The target is a bacterial DUF370 domain-containing protein.

Target sequence: MYLHLGQGVVVPYRDVLALFDLDNTSASHLTRRFLERAEQAGQVVNVAEDLPKSFVLCRPAGGEATVYLSQLSTATLLRRAESNSFE

Starting nanobody, numbered sequentially along the chain: QVKLQQSGGGLVQPGGSLRLSCAASESIGSIEIMGWYRQAPGNQRELVATIMSGGDTNYADSVKGRFTISRDNAKNTVYLQMNNLEPGDTAVYYCNLFYIDDDGKMHLYWGQGTQVTVSS

Here is the predicted structure of the unmutated complex.
């Protein structure tokens, strides 16, 4: 099962550690600090140029974590993961 | 190094409630993500709920309205309150802790797992 982040970007669902909506999370000081630290660590991938609606934290086995900024809400991301196994 | 100690769980009838706890051995000073996952035999591990240090949460659709994640920052503990349990909630439940330190290094710790069994 895969999480489709938009723009043809996919990650294995087994690698997903967390996902959070950015639209609904009034940008708390602590959430902004987390994203700043991830960005300074070079671990942020912008899926598209527009303002993101969510972030997804992924860590593959034996690899480093990546924070994906997605234009899709967490509800949309999870719904797509449940609906199709061909991808 | 941080150690996560899980407690709670057990056997419960459908419609029942359980509360899982996951205590971290030390505070890392503020900016962390903790979560709950579950894995039933023969299934892929499923994300159940996550919580950010600032209180932001996310839930799998299958548990919304029934499960509540919370944290007690003073105790370095995350909780999962599980209400209206169904047989499909039967799994080993794991907690984790993720954070990025001041040097930009990423840290991930897992709890040992706690069995939850919902049987008629």
């Amino acid at each position: 099962m895969y999480l489709h982040l938009g723009q043809g970007v996919v990650v294995p669902y087994r690698d997903v550690l967390a996902l959070f909506d950015l639209d609904n999370t009034s940008a708390s000081h602590l959430t902004r600090r987390f994203l700043e630290r991830a960005e300074q660590a070079g671990q942020v991938v912008n899926v598209a140029e527009d303002l993101p609606k969510s972030f997804v934290l992924c860590r593959p086995a034996g690899g480093e974590a990546t924070v994906y900024l997605s234009q899709l809400s967490t509800a949309t991301l999870l719904r797509r993961a449940e609906s199709n196994s061909f991808e | 190094q941080v150690k996560l100690q899980q407690s709670g769980g057990g056997l419960v009838q459908p419609g029942g409630s359980l509360r899982l706890s996951c205590a971290a051995s030390e505070s890392i000073g503020s900016i962390e993500i903790m979560g709950w996952y579950r894995q039933a035999p023969g299934n892929q591990r499923e994300l159940v709920a996550t919580i950010m240090s600032g209180g932001d949460t996310n839930y799998a659709d299958s548990v919304k309205g029934r499960f509540t994640i919370s944290r007690d920052n003073a105790k370095n503990t995350v909780y999962l309150q599980m209400n209206n349990l169904e047989p499909g909630d039967t799994a080993v439940y794991y907690c984790n802790l993720f954070y990025i330190d001041d040097d930009g290094k990423m840290h991930l710790y897992w709890g040992q797992g706690t069995q939850v069994t919902v049987s008629s």

Every structure here, and every gain, loss or lack of change, is computed rather than measured.

## Candidate 1: position 52

What follows from mutating the binder's methionine 52 to asparagine?

The modelled interaction gets much weaker. In CDR2, Met52 lies against the target's Phe20, Thr31, Phe34 and Phe55. Asparagine keeps Phe20 and hydrogen-bonds to Thr31 but loses the other two rings, suggesting that a short polar group suits this aromatic cluster poorly.

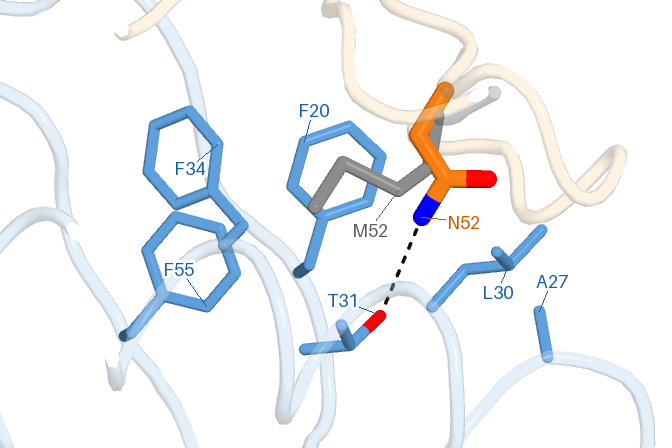
Methionine 52 to asparagine (old side chain gray, new orange), with target Phe20, Thr31, Phe34 and Phe55 in blue. Only one of the repeated predictions is pictured each time, with dashes for its possible hydrogen bonds; the discussion ignores those that don't recur across predictions.

## Candidate 2: positions 31, 32, 98 and 104

How do isoleucine 31 to leucine, glutamate 32 to aspartate, phenylalanine 98 to tyrosine and glycine 104 to serine fare together?

The candidate ranks better and becomes the incumbent, the design to beat. In CDR3, Tyr98 keeps its packing and adds a hydrogen bond to target Gln43, while Ser104 settles against target Ala41. In CDR1, Leu31 trades target Phe34 for Leu30, and Asp32 has no lasting partner. No single mutation can be credited.

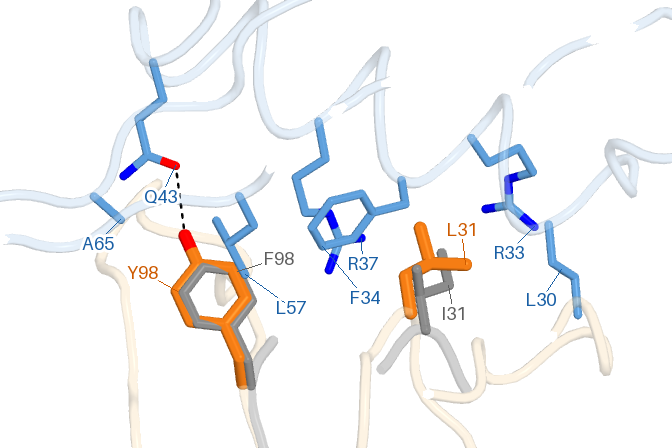
Phenylalanine 98 to tyrosine and isoleucine 31 to leucine, with target Leu30, Phe34 and Gln43.

## Candidate 3: positions 58 and 100

What about asparagine 58 to tyrosine with isoleucine 100 to valine?

The calculation disfavors the pair. In CDR2, Tyr58 gains contact with target Phe20 and Leu78 but gives up a hydrogen bond to Thr74. In CDR3, Val100 loses target Ala38 and Gln43. Either change could be responsible.

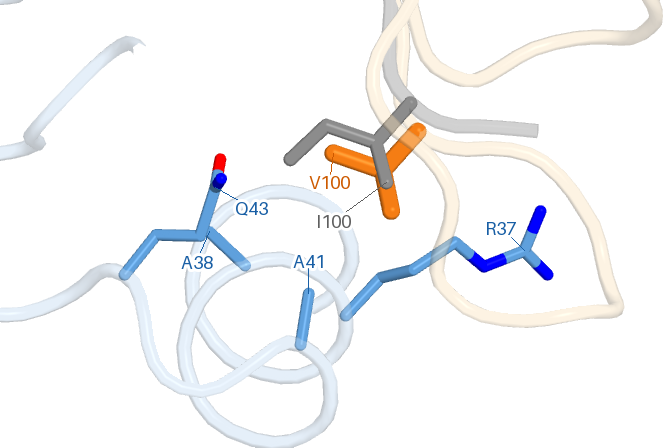
Isoleucine 100 to valine, with target Arg37, Ala38 and Gln43.

## Candidate 4: position 100

What does isoleucine 100 to valine do alone?

It is predicted to be harmful. Valine retains the backbone hydrogen bond and packing with target Arg37, but no longer reaches Ala38 or Gln43. Isoleucine's extra carbon probably fills useful space beside the target helix.

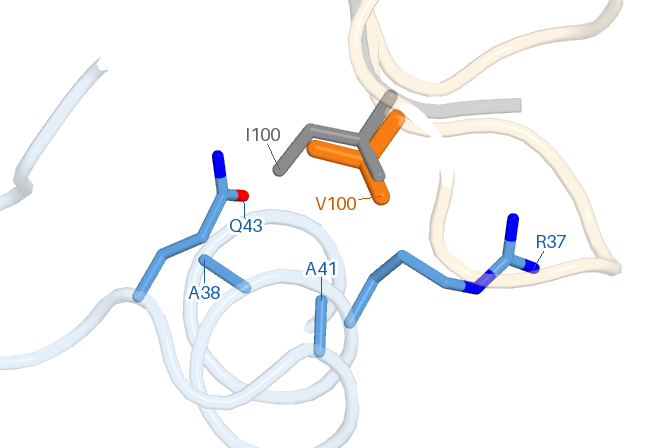
Isoleucine 100 to valine beside target Arg37, Ala38, Ala41 and Gln43.

## Candidate 5: positions 33, 51, 56 and 59

How does the binder respond to isoleucine 33 to tryptophan, isoleucine 51 to leucine, aspartate 56 to histidine and tyrosine 59 to isoleucine?

It ranks far worse and cannot be placed reliably on the target. In the incumbent, Ile33 nestles among target Ala18, Phe20, Phe34 and Phe55, Asp56 hydrogen-bonds to target Ser28 and Thr31, and the other two residues only graze the surface. Tryptophan may crowd the cluster and histidine may disrupt those bonds, but there are no new contacts to check.

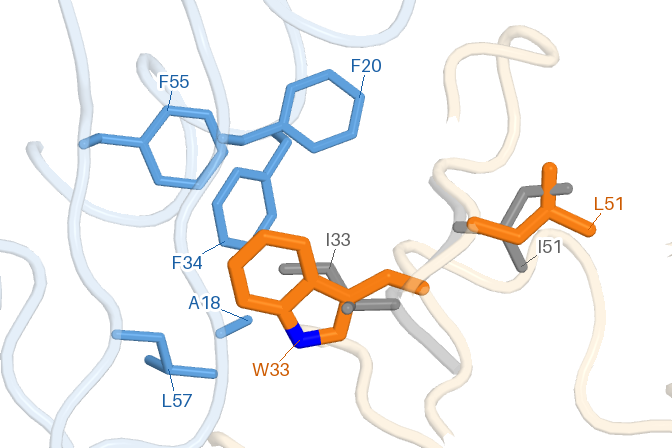
Isoleucine 33 to tryptophan and isoleucine 51 to leucine, with target Phe20, Phe34 and Phe55.

## Candidate 6: position 106

What is the effect of methionine 106 to glutamine?

It is expected to enhance affinity and is carried forward. This CDR3 methionine rests on target Arg59 and Ala65. Glutamine contacts Glu64 and Ala65 and hydrogen-bonds to Gln43 and the Ala65 backbone, although binder Tyr98 loses its bond to Gln43. An amide seems to make better use of these polar groups.

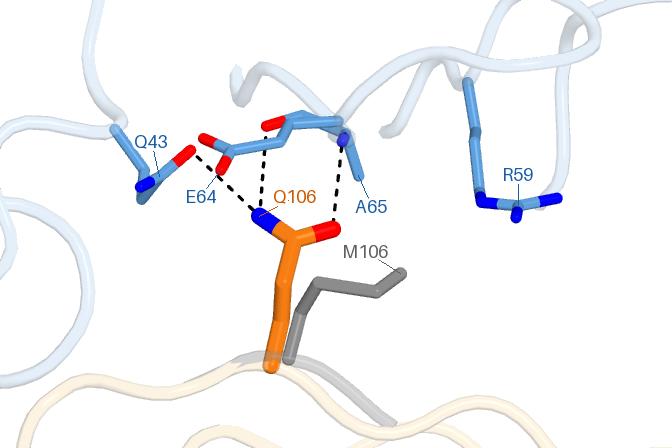
Methionine 106 to glutamine, with target Gln43, Arg59, Glu64 and Ala65.

## Candidate 7: position 98

How does tyrosine 98 to tryptophan compare?

It ranks worse than the incumbent. Both rings contact target Phe34, Leu57 and Ala65, so these contacts do not explain the drop. Binder Asn58 loses its hydrogen bond to target Thr74, perhaps because the larger ring shifts the fit.

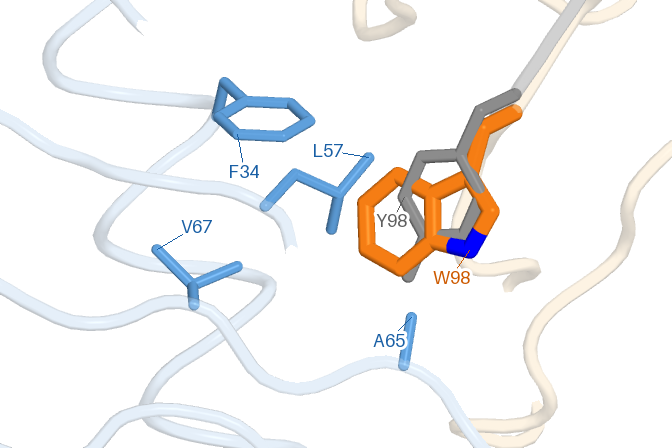
Tyrosine 98 to tryptophan, with target Phe34, Leu57 and Ala65.

## Candidate 8: positions 31 and 98

What comes of pairing leucine 31 to valine with tyrosine 98 to phenylalanine?

The calculation favors this candidate, making it the incumbent. Phe98 keeps the same packing without the hydroxyl. Val31 withdraws from target Leu30, Arg33 and Arg37, while its neighbor Asp32 gains target Phe34 and a salt bridge to Arg37, which binder Asp102 loses. That rearrangement may be the benefit, though neither mutation is tested alone.

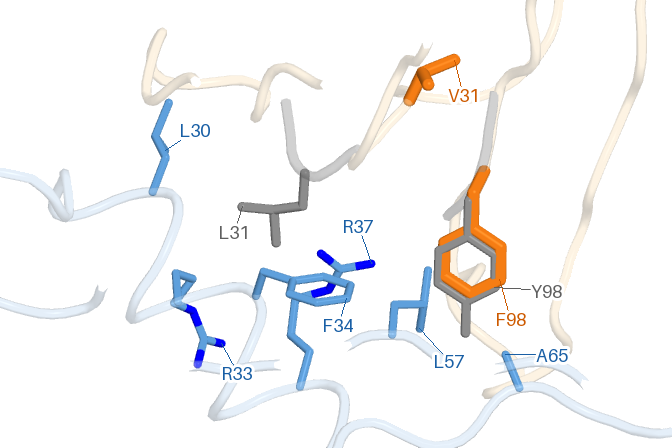
Leucine 31 to valine and tyrosine 98 to phenylalanine, with target Leu30, Phe34, Arg37 and Leu57.

## Candidate 9: position 104

What does serine 104 to arginine do?

It is predicted to be harmless but no improvement, so the incumbent stays. Arginine keeps target Ala41, adds packing with Gln40, and swaps a hydrogen bond to Gln43 for one to the Gln40 backbone. The exchange appears roughly even.

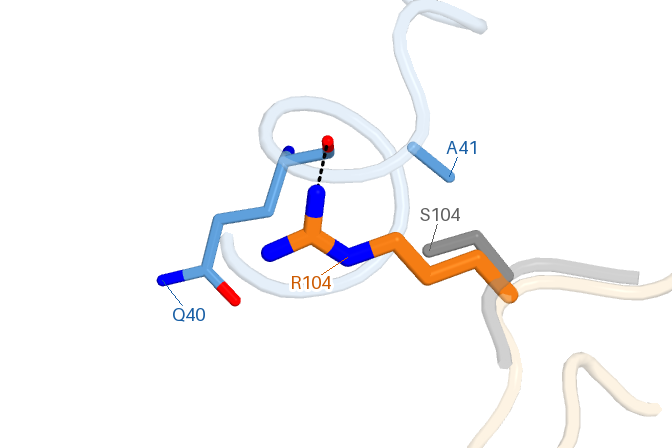
Serine 104 to arginine, with target Gln40 and Ala41.

## Candidate 10: positions 56 and 58

What if two side chains lengthen, aspartate 56 to glutamate and asparagine 58 to glutamine?

The ranking is about the same, and neither is kept. Hydrogen bonds to target Ser28, Thr31 and Thr74 survive, while packing with Leu19, Ala27 and Ser28 goes. Preserving the polar groups may matter more here than exact length.

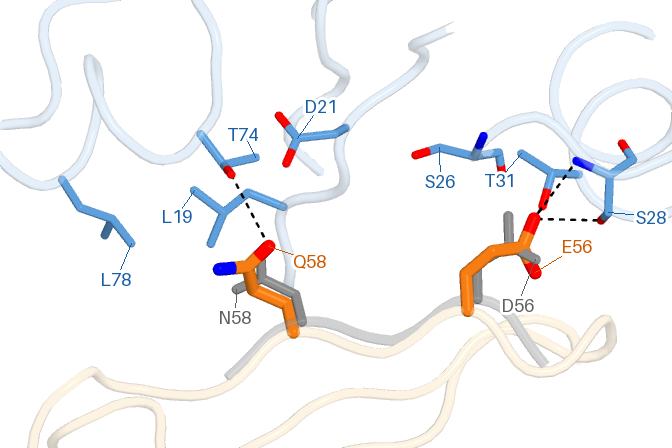
Aspartate 56 to glutamate and asparagine 58 to glutamine, with target Ser28, Thr31 and Thr74.

## Candidate 11: positions 50 and 54

How do threonine 50 to isoleucine and glycine 54 to leucine affect the design?

These CDR2 mutations are expected to reduce affinity sharply. Ile50 keeps target Ala18 and Phe20, and Leu54 reaches target Leu30, but binder Ile33 loses target Phe20 and Phe55. Added bulk may push it away, or the loop may need glycine's flexibility.

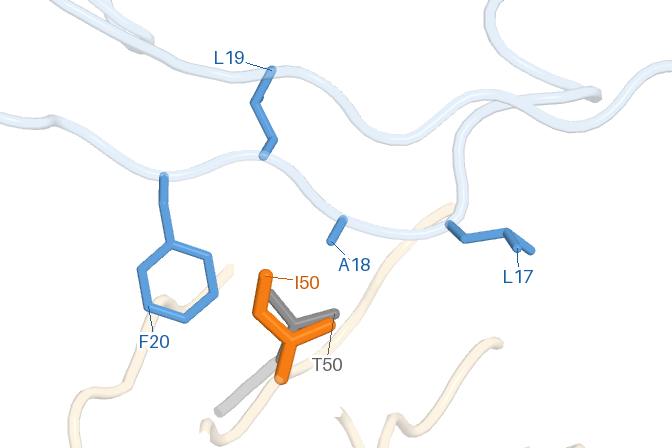
Threonine 50 to isoleucine, with target Ala18 and Phe20.

## Candidate 12: positions 32, 56, 57 and 96

Where do aspartate 32 to glutamate, aspartate 56 to asparagine, threonine 57 to asparagine and asparagine 96 to arginine lead?

The calculation strongly disfavors them. Glu32 loses target Phe34 and the Arg37 salt bridge, and Asn56 loses the hydrogen bonds to target Ser28 and Thr31. Position 57 stays peripheral. In CDR3, Arg96 engages target Leu17, while binder Leu108 and Trp110 leave it. The lost polar contacts plausibly contribute, but the effects cannot be separated.

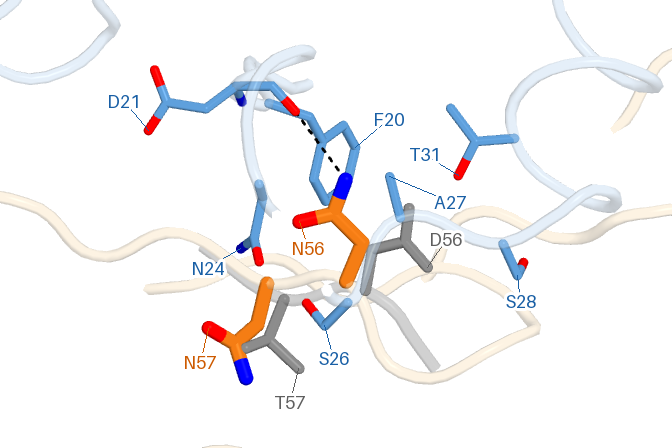
Aspartate 56 to asparagine and threonine 57 to asparagine, with target Phe20, Ser28 and Thr31.

## Candidate 13: position 98

What happens with phenylalanine 98 to aspartate?

It is predicted to be very harmful. Aspartate keeps target Leu57 but loses Phe34 and Ala65, and binder Asp32 loses its salt bridge. The likely cost is putting a small charged group where a ring covered nonpolar surface.

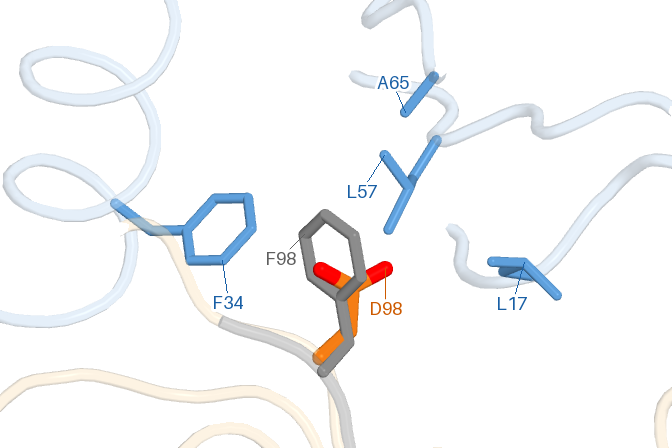
Phenylalanine 98 to aspartate, with target Phe34, Leu57 and Ala65.

## Candidate 14: position 52

How does methionine 52 to leucine fare?

The modelled interaction gets weaker. Leucine holds target Phe20, Thr31 and Phe55 but misses Phe34, and binder Asp56 loses its bonds to target Ser28. Since the penalty is smaller than asparagine's, hydrophobicity probably helps, with methionine's flexible reach adding more.

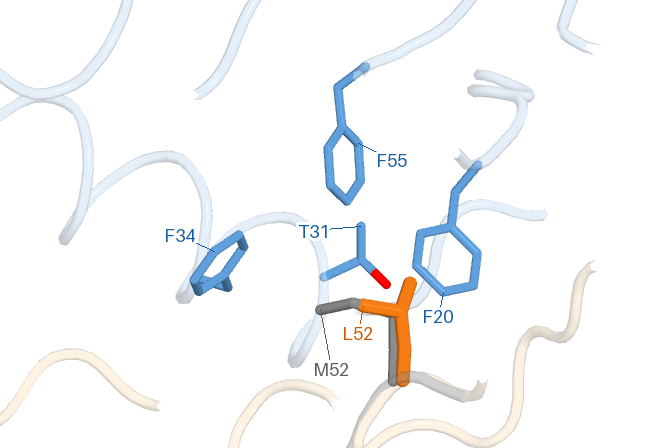
Methionine 52 to leucine, with target Phe20, Thr31, Phe34 and Phe55.

## Candidate 15: positions 51 and 58

What results from isoleucine 51 to valine plus asparagine 58 to glutamine?

Predicted affinity is essentially unchanged, and the incumbent remains. Either residue at 51 merely brushes target Phe20. Gln58 loses target Leu19 but keeps Phe20 and the Thr74 hydrogen bond, again suggesting that either amide serves.

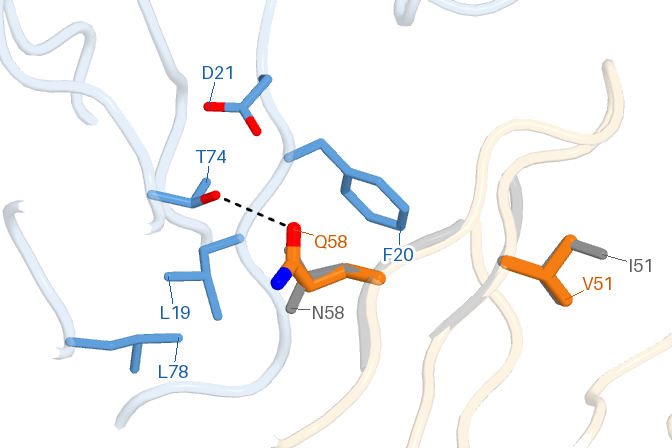
Isoleucine 51 to valine and asparagine 58 to glutamine, with target Leu19, Phe20 and Thr74.

## Candidate 16: positions 100 and 108

What if isoleucine 100 to valine accompanies leucine 108 to glutamate?

The pair ranks worse. In CDR3, Glu108 forms a salt bridge with target Arg59 but leaves Leu17, while Val100 loses target Phe34 and Ala38. Valine alone is already disfavored in candidate 4, so glutamate's own effect is unclear.

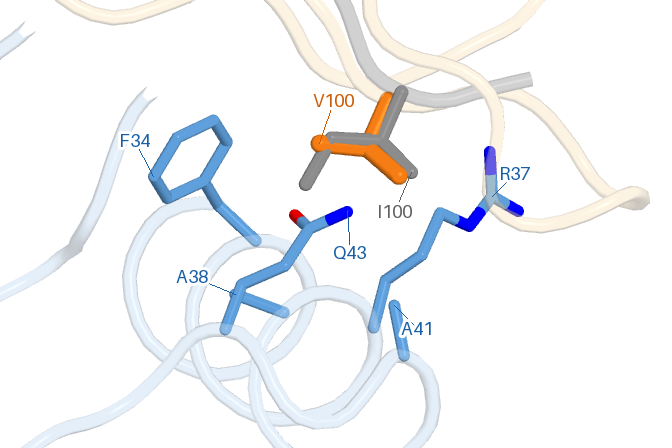
Isoleucine 100 to valine, with target Phe34, Arg37 and Ala38.

## What the predictions favor

The best design is candidate 8, which ranks far better than the start. Its net mutations are isoleucine 31 to valine, glutamate 32 to aspartate, glycine 104 to serine and methionine 106 to glutamine.

Final sequence: QVKLQQSGGGLVQPGGSLRLSCAASESIGSVDIMGWYRQAPGNQRELVATIMSGGDTNYADSVKGRFTISRDNAKNTVYLQMNNLEPGDTAVYYCNLFYIDDDSKQHLYWGQGTQVTVSS

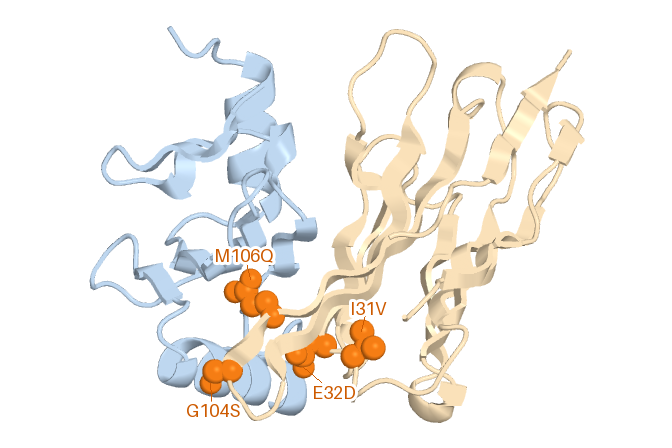
The final complex, with the target pale blue, the binder pale orange and side chains that differ from the start as orange spheres.

The predictions favor a closely fitted hydrophobic center over the target's Phe20, Phe34, Phe55 and nearby surface. The binder supplies it with Ile33, a flexible Met52, a medium-sized aromatic ring at 98, and isoleucine rather than valine at 100.

Around that center they favor matched polar groups: glutamine at 106 for target Gln43 and the Ala65 backbone, an acid at 56 for target Ser28 and Thr31, an amide at 58 for target Thr74, and aspartate at 32 for target Arg37. Of these, only Gln106 is supported by a single mutation. Position 104 accepts serine or arginine.

They disfavor short polar residues at 52 or 98, leucine at 52 and tryptophan at 98. Extra bulk at 33, 50 or 54 also looks risky, though that evidence comes only from combined mutations.